# An antibody Fv against a Streptomyces MerR family regulator

The starting design is an antibody Fv that sits over a helical face of its target, a MerR family transcriptional regulator from Streptomyces.

Target: MTHLLTVTEVAARSDLSTSAVRYYERLGLLTAHDRVRGSHRRFDEAVLGRLRFIRSAQHLGLSLAEITELMSVRDGAPVPRAEHVLRRHLGRLEAAMALLQELQQEMSTLLVLHMSASVSTVHVQRPSWRS

Starting design: VH: EVHLVESGGGLVQPGRSLRLSCAASGFTLGLYAMHWVRQAPGKGLEWVSDIRGDRNIIGYADSVKGRFTVSRDNAKNSLYLQMNSLRGEDTAIYYCAKIHAGNPDAIDREEDVWGQGTTVTVSS VL: DIQMTQSPILLSASVGDRVTITCRASQSIDNELNWYQQRTNGSPRLLIYAASHLYSGVPSRFSGSGSGTDFTLTINSLQPDDEADYYCQQQYTPSPLTFGAGTRLEIK

Predicted structure:
Amino acid sequence: MTHLLTVTEVAARSDLSTSAVRYYERLGLLTAHDRVRGSHRRFDEAVLGRLRFIRSAQHLGLSLAEITELMSVRDGAPVPRAEHVLRRHLGRLEAAMALLQELQQEMSTLLVLHMSASVSTVHVQRPSWRS
Amino acid sequence: EVHLVESGGGLVQPGRSLRLSCAASGFTLGLYAMHWVRQAPGKGLEWVSDIRGDRNIIGYADSVKGRFTVSRDNAKNSLYLQMNSLRGEDTAIYYCAKIHAGNPDAIDREEDVWGQGTTVTVSS
Amino acid sequence: DIQMTQSPILLSASVGDRVTITCRASQSIDNELNWYQQRTNGSPRLLIYAASHLYSGVPSRFSGSGSGTDFTLTINSLQPDDEADYYCQQQYTPSPLTFGAGTRLEIK
Repeated sequence: MTHLLTVTEVAARSDLSTSAVRYYERLGLLTAHDRVRGSHRRFDEAVLGRLRFIRSAQHLGLSLAEITELMSVRDGAPVPRAEHVLRRHLGRLEAAMALLQELQQEMSTLLVLHMSASVSTVHVQRPSWRS
Repeated sequence: EVHLVESGGGLVQPGRSLRLSCAASGFTLGLYAMHWVRQAPGKGLEWVSDIRGDRNIIGYADSVKGRFTVSRDNAKNSLYLQMNSLRGEDTAIYYCAKIHAGNPDAIDREEDVWGQGTTVTVSS
Repeated sequence: DIQMTQSPILLSASVGDRVTITCRASQSIDNELNWYQQRTNGSPRLLIYAASHLYSGVPSRFSGSGSGTDFTLTINSLQPDDEADYYCQQQYTPSPLTFGAGTRLEIK
């Protein structure tokens, strides 16, 4: 069973302003469940996952034009050379993941070095829990 | 650079049909909401129709509903307006537009694009 | 449908004047309002989007204000090239869009 959401509820649950939700709708990236004209339109809860995808792509630096292209492929619209579009964006994602993994490893190393340096530079006291 | 060019206007008798075309260059028309807007002689701008999103969500003004049909052809990068059962009040310049969707955030460098228009005259 | 009431219908002013055009929506449209200019024999040209944001390439003597139902376009230091028709346009709903009836600005 699908709960229907107002623009305000979609915005609140997506951590967006209502104008941002209306903006995505004007672009055609979101579609109201009921096609009632005016400000009383409702959205299927599935729109929340759709917005999460759009925002994640924006965080990775994709432009709105690139996001629009990806959403069209995702929705099954005829996009010229859809396979090449998907492979290009998948390659970008894989490269981003590799960089994030390198950063994670570096941060982990820095944490260990900091904790080792902190132990080394702090004057050694007799541990109260080991005696 | 982005362009929209309308064509297909002309003089027709009431009750006849006409098909307007709008060719886009510099951007992929099918990825954006597209609009038809008309302007009767000496009058203001009147929204006629839109087609939005990859699922071609369509809207019409009440004055044209049932008589006009909007469509687009992604292979030709073109927008169309089929106008049937034309009336004298349909006499106007017809514009094709990609209307700025209103995001004020710095990331969005969105363009507002209008053609020069094509004139439709419905006269007995 | 959201109706846009624009006033005045006709405005006559001199070069250098500050002029104001108003637009009222039949319901709250937040800030989802554009202002357009149309010179004689020209296509519409976007001036202001989101009620108050200047579109790229538009002179800074144009400004917009308002939210909710009442909106204002202001032209400071009127220039001869500003003689045109001016329209407000709402897009609070994705469809239909609606325009005001227009304001004719004449330079005397």

Numbering runs sequentially along each chain, without an antibody scheme, and binder residues are marked VH or VL. All structures and effects described here come from computation, not experiment.

VL Asp30 and VL Glu32 form salt bridges with target Arg22, and VL Tyr92 rests against it. Target Arg26 also pairs with VL Glu32 and hydrogen bonds to the backbones of VL Gln91 and VH Ala101. CDR-H3 gathers around target Tyr23, while CDR-H2 reaches target Glu25, Thr31, Ser72 and Asp75.

## VL Thr93Ala

The VL Thr93Ala variant is predicted to bind much like the starting design. Both side chains at this CDR-L3 position lie against target Gly38, which suggests that the threonine hydroxyl adds little. The starting design remains the running best.

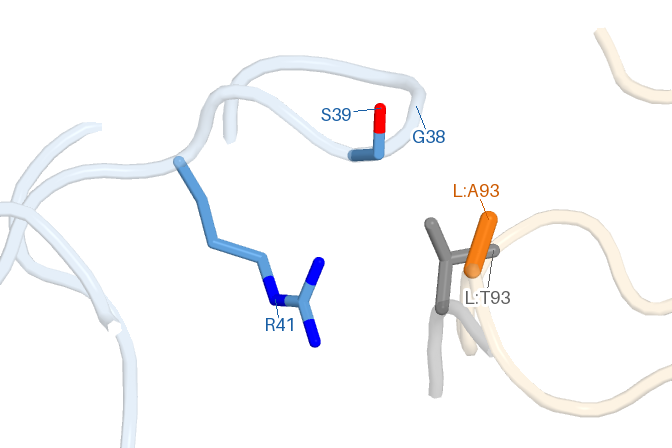
VL Thr93Ala beside target Gly38, Ser39 and Arg41, with the old side chain gray, the new one orange and target residues blue. Here and below, any dashes link polar atoms that lie close in one sampled model; a bond that most other predictions lack is treated as absent in the text.

## VH Glu110Gln

Relative to the running best, VH Glu110Gln does not appreciably alter the computed association. This CDR-H3 glutamate only grazes target Tyr23 and Leu27, and glutamine grazes Tyr23 alone. That tyrosine loses its hydrogen bond to VH Asp108 but gains contact with VH Ala106, perhaps an even exchange. The mutation is not kept.

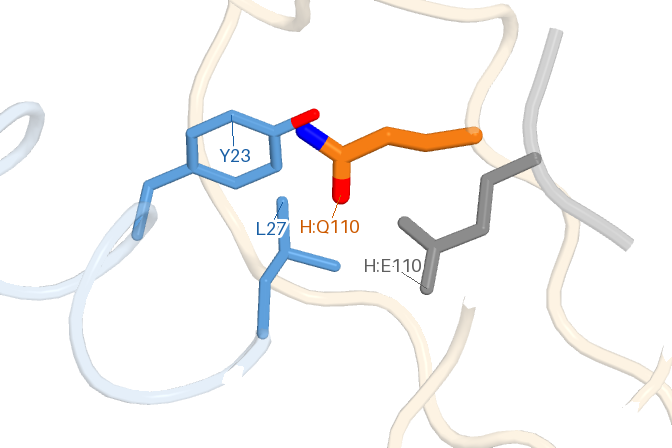
VH Glu110Gln near target Tyr23 and Leu27.

## VL Tyr92Arg

Should VL Tyr92Arg be made, recognition of the target is expected to deteriorate. The CDR-L3 tyrosine lies against target Arg22, whereas the arginine design cannot be placed reliably. Charge may be poorly accommodated here, and a positive group would also face another arginine. Tyrosine stays.

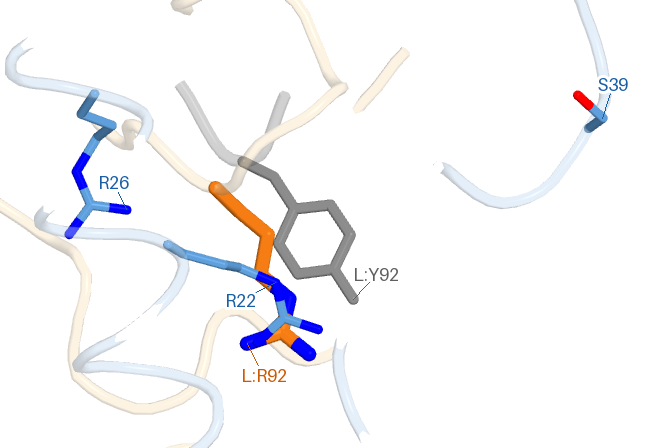
VL Tyr92Arg with target Arg22, Arg26 and Ser39.

## VH Gly102Leu

VH Gly102Leu leaves the modelled hold on the target looser than that of the running best. The CDR-H3 glycine just brushes target Tyr23 and Arg26, and no dependable arrangement emerges with leucine. The loop may need glycine's small size or backbone freedom, and the mutation is dropped.

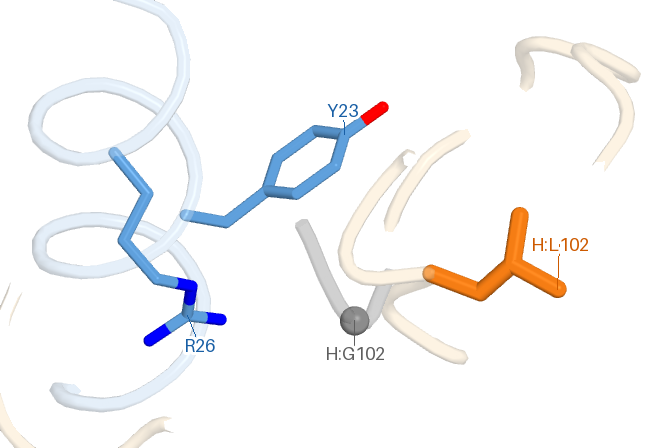
VH Gly102Leu beside target Tyr23 and Arg26.

## VL Asp30Gln and VL Tyr92Asp

Relative to the running best, VL Asp30Gln with VL Tyr92Asp seems, in the prediction, to disfavor complex formation. Both original residues engage target Arg22, through a salt bridge from CDR-L1 and packing from CDR-L3. The new contacts are uncertain, so neither mutation can be singled out, but moving the negative charge between these loops is apparently no equal trade. Neither is kept.

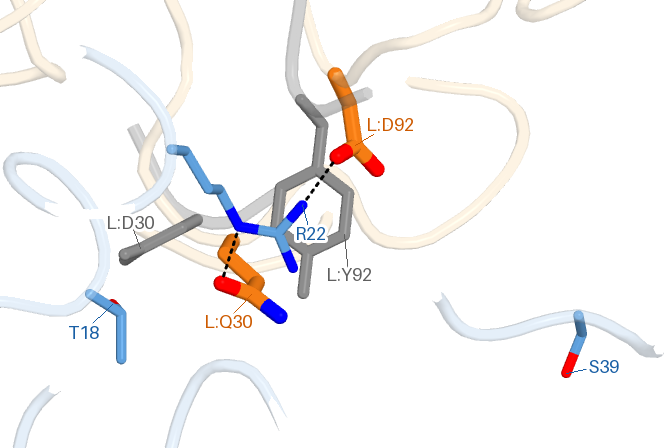
VL Tyr92Asp and VL Asp30Gln with target Thr18, Arg22 and Ser39.

## VH Asn103Asp and VL Tyr92Lys

When VH Asn103Asp and VL Tyr92Lys are applied, contact with the target is predicted to weaken. Neutral residues touching target Tyr23 and Arg22, respectively, become charged, and the complex has no trustworthy geometry. The lysine recalls the earlier arginine at VL position 92, although the aspartate may also contribute. The running best stands.

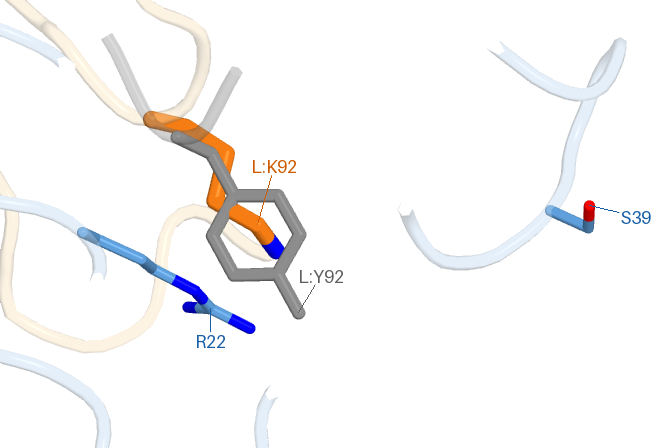
VL Tyr92Lys near target Arg22 and Ser39.

## VH Asp54Tyr

The VH Asp54Tyr variant is predicted to be a stronger binder than the running best. The CDR-H2 aspartate touches target Ser72, Asp75 and Ala77, placing like charges close together. Tyrosine keeps those contacts, adds target Met71, and hydrogen bonds to target Arg50 and Asp75.

Replacing repulsion with a neutral ring that both packs and hydrogen bonds probably outweighs the loss of the bond between VH Asp108 and target Tyr23. This design becomes the running best.

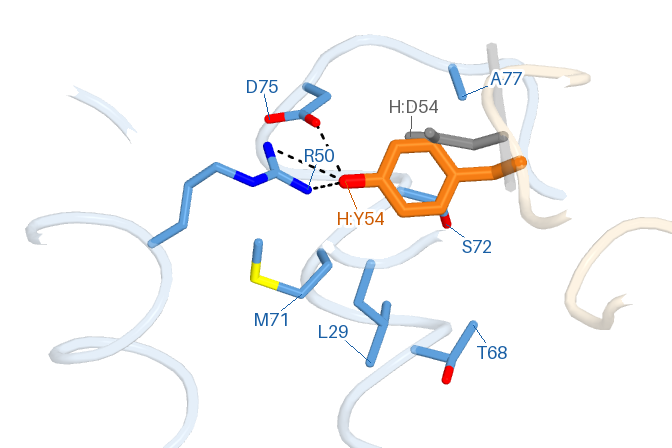
VH Asp54Tyr among target Leu29, Arg50, Thr68, Met71, Ser72, Asp75 and Ala77.

## VH Arg55Lys and VL Asp30Tyr

Relative to the running best, VH Arg55Lys with VL Asp30Tyr leaves the predicted association about the same. In CDR-H2, lysine reproduces arginine's salt bridge to target Asp75 and its proximity to the like-charged target Arg50. VL Tyr30 packs against target Arg22 in place of a salt bridge. Added contacts, from VL Glu32 to target Arg22 and from the VL Tyr92 backbone to target Arg41, may compensate. Neither mutation is carried forward.

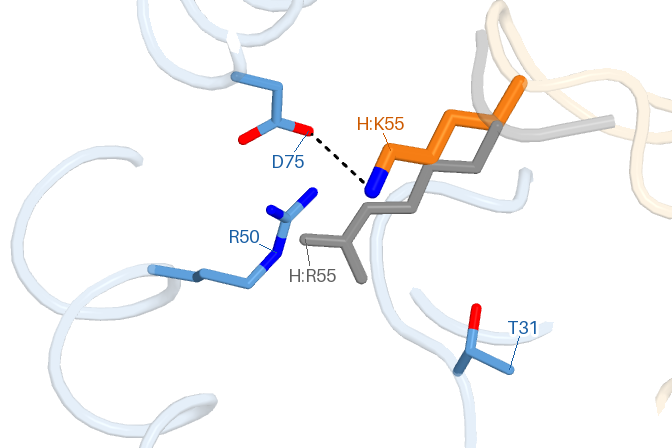
VH Arg55Lys with target Thr31, Arg50 and Asp75.

## VH Arg52Tyr

Should VH Arg52Tyr be made, recognition is predicted to suffer. The CDR-H2 arginine hydrogen bonds to the backbone of target Glu25 and lies against target Arg26. Tyrosine gives up both and meets target Arg35, as VH Asp50 and VH Ile57 now do too. These contacts appear to be a poor substitute for the grip on the helix, and arginine is retained.

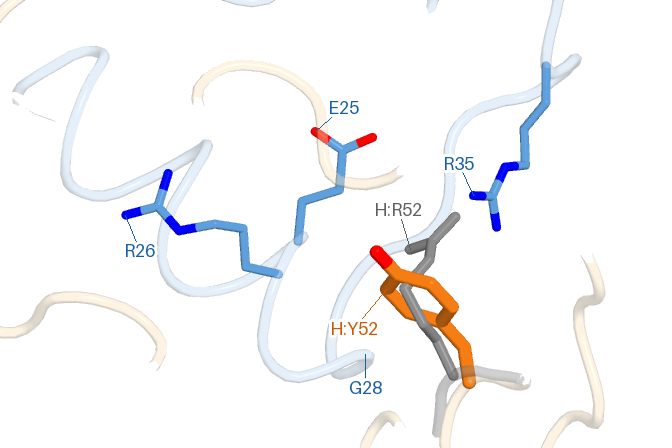
VH Arg52Tyr with target Glu25, Arg26, Gly28 and Arg35.

## VH Asn103Tyr

VH Asn103Tyr leaves the computed hold on the target tighter than that of the running best. Asparagine at this CDR-H3 position touches only target Tyr23, while tyrosine also covers target Ser19 and Ala20. Elsewhere, VH Ile107 reaches target Gln58, and VH Arg55 loses its salt bridge to target Asp75. Broader coverage of the helix plausibly explains the gain, and the mutation joins the running best.

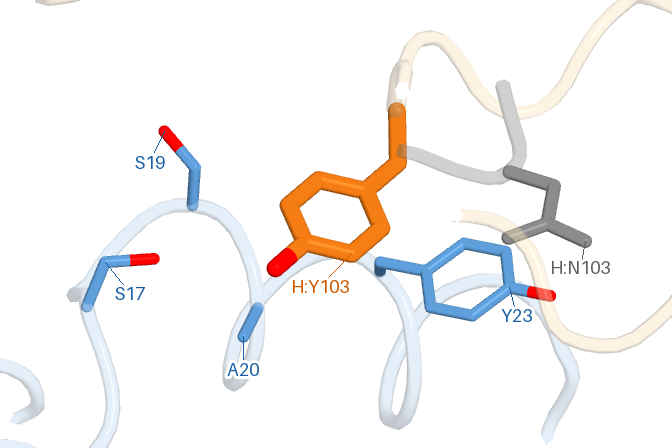
VH Asn103Tyr beside target Ser17, Ser19, Ala20 and Tyr23.

## VH Tyr103Ile

Relative to the running best, VH Tyr103Ile seems to disfavor complex formation as modelled. Isoleucine still touches target Ser19 and Tyr23 but misses Ala20, while VL Glu32 gains a hydrogen bond to target Ser19. Hydrophobicity alone appears insufficient: a short, branched side chain lacks the reach and flat face of the ring. Tyrosine stays.

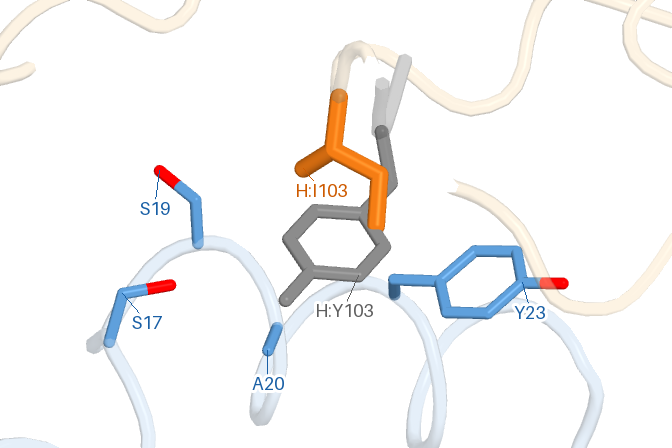
VH Tyr103Ile beside target Ser17, Ser19, Ala20 and Tyr23.

## VL Tyr92Ser

When VL Tyr92Ser is applied, contact with the target is expected to persist at similar strength. Packing against target Arg22 and a backbone hydrogen bond to target Arg41 give way to a backbone bond to Arg22. VL Asn31 also bonds to target Ser19, and VH Asp108 meets target Ser63. The ring seems dispensable when its replacement is small and neutral. The running best is unchanged.

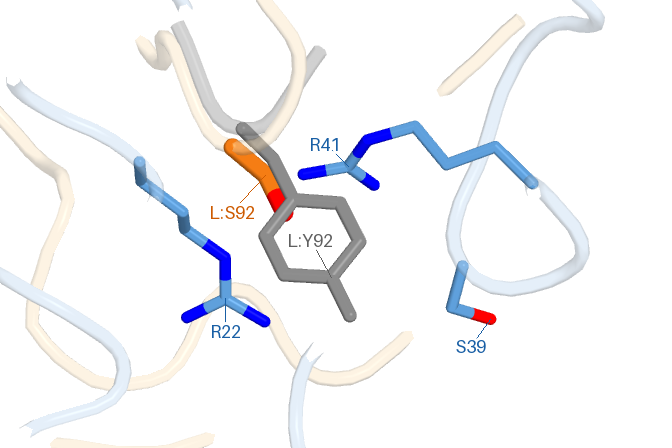
VL Tyr92Ser with target Arg22, Ser39 and Arg41.

## VL Glu32Trp

The VL Glu32Trp variant is predicted to be a weaker binder than the running best. The CDR-L1 glutamate forms salt bridges with target Arg22 and Arg26. Tryptophan lies against both and against target Ser19, but cannot balance their charge, and the bridge from VL Asp30 to target Arg22 also disappears. Charge pairing probably matters more than bulk here, and glutamate is retained.

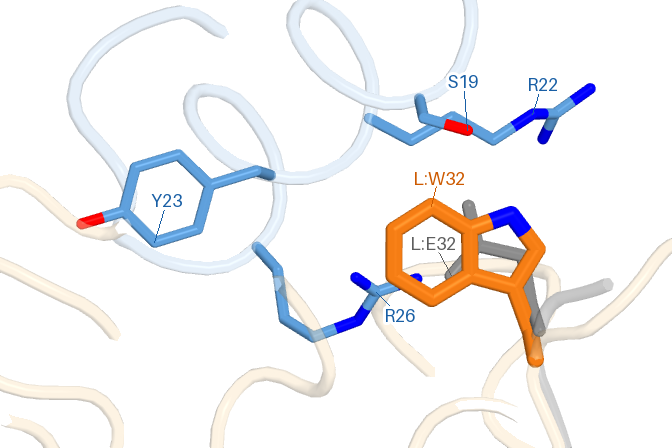
VL Glu32Trp among target Ser19, Arg22, Tyr23 and Arg26.

## VH Arg55Asn and VH Ala101Asp

Relative to the running best, VH Arg55Asn with VH Ala101Asp strengthens the predicted association. In CDR-H2, asparagine keeps the hydrogen bond to target Thr31, removes a positive charge near target Arg50, and bonds to the backbone of target Gly28 and Leu30. In CDR-H3, aspartate still touches target Tyr23 and forms a salt bridge with target Arg26, where alanine offers a backbone hydrogen bond.

VH Gly53 and VH Tyr54 also gain backbone bonds to target Arg26 and Leu27, respectively. In exchange, VH Arg52 loses its bond to target Glu25, VH Tyr54 its bond to target Arg50, and VH Tyr103 its contact with target Ser19. Better charge matching and backbone pairing may both help, but the shares of the two mutations cannot be separated. Both are carried forward.

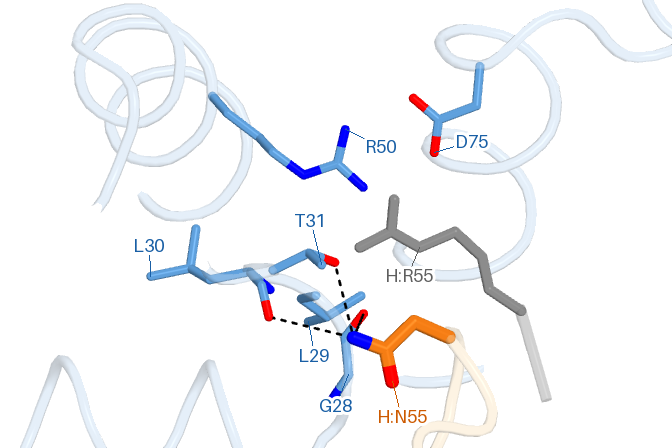
VH Arg55Asn with target Gly28, Leu29, Leu30, Thr31, Arg50 and Asp75.

## VL Tyr92Ala

Should VL Tyr92Ala be made, recognition is expected to continue essentially unaltered. Alanine loses the packing against target Arg22 but preserves the backbone hydrogen bond, which needs no ring. New contacts with target Ser19, from VH Tyr103 and VL Glu32, may offset the loss. The mutation is not adopted.

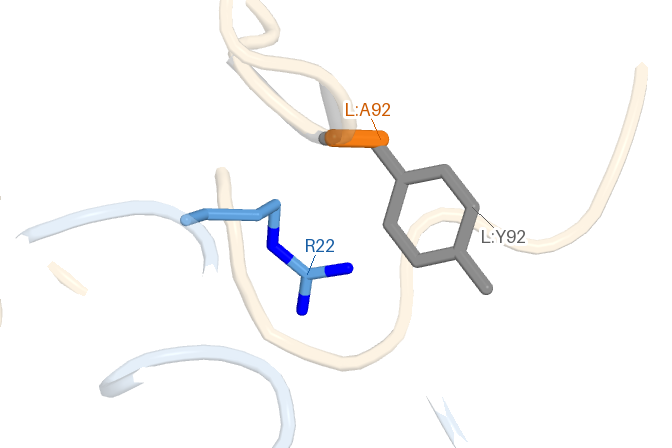
VL Tyr92Ala beside target Arg22.

## The resulting design and the target's preferences

The best design overall carries VH Asp54Tyr, VH Arg55Asn, VH Ala101Asp and VH Asn103Tyr. It is predicted to bind far better than the start, and its interface is modelled with confidence.

Final design: VH: EVHLVESGGGLVQPGRSLRLSCAASGFTLGLYAMHWVRQAPGKGLEWVSDIRGYNNIIGYADSVKGRFTVSRDNAKNSLYLQMNSLRGEDTAIYYCAKIHDGYPDAIDREEDVWGQGTTVTVSS VL: DIQMTQSPILLSASVGDRVTITCRASQSIDNELNWYQQRTNGSPRLLIYAASHLYSGVPSRFSGSGSGTDFTLTINSLQPDDEADYYCQQQYTPSPLTFGAGTRLEIK

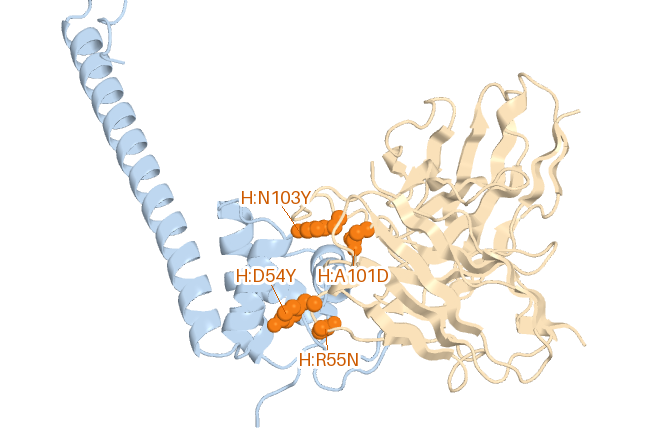
The whole final complex, with the target pale blue, the binder pale orange and side chains that differ from the start as orange spheres.

The predictions favor acidic partners for target Arg22 and Arg26, supplied in this design by VL Asp30, VL Glu32 and VH Asp101. They favor tyrosine at VH 103, across target Ala20 and Tyr23, and at VH 54, against target Met71, Ser72 and Asp75. Neutral, polar VH Asn55 suits the target backbone around Gly28, although it is assessed only together with VH Asp101. Unmutated CDR-H3 residues extend the interface, with VH Asp105 pairing with target Arg55 and VH Ile107 nestling among target Tyr23, Tyr24, Leu64 and Ile67.

Small neutral residues are tolerated at VL 92 and VL 93 without predicted gain. The predictions argue against charge at VL 92, most clearly arginine, and against an acid facing target Asp75. They also disfavor leucine in place of VH Gly102, isoleucine in place of VH Tyr103, and trading the polar contacts of VH Arg52 or VL Glu32 for aromatic bulk.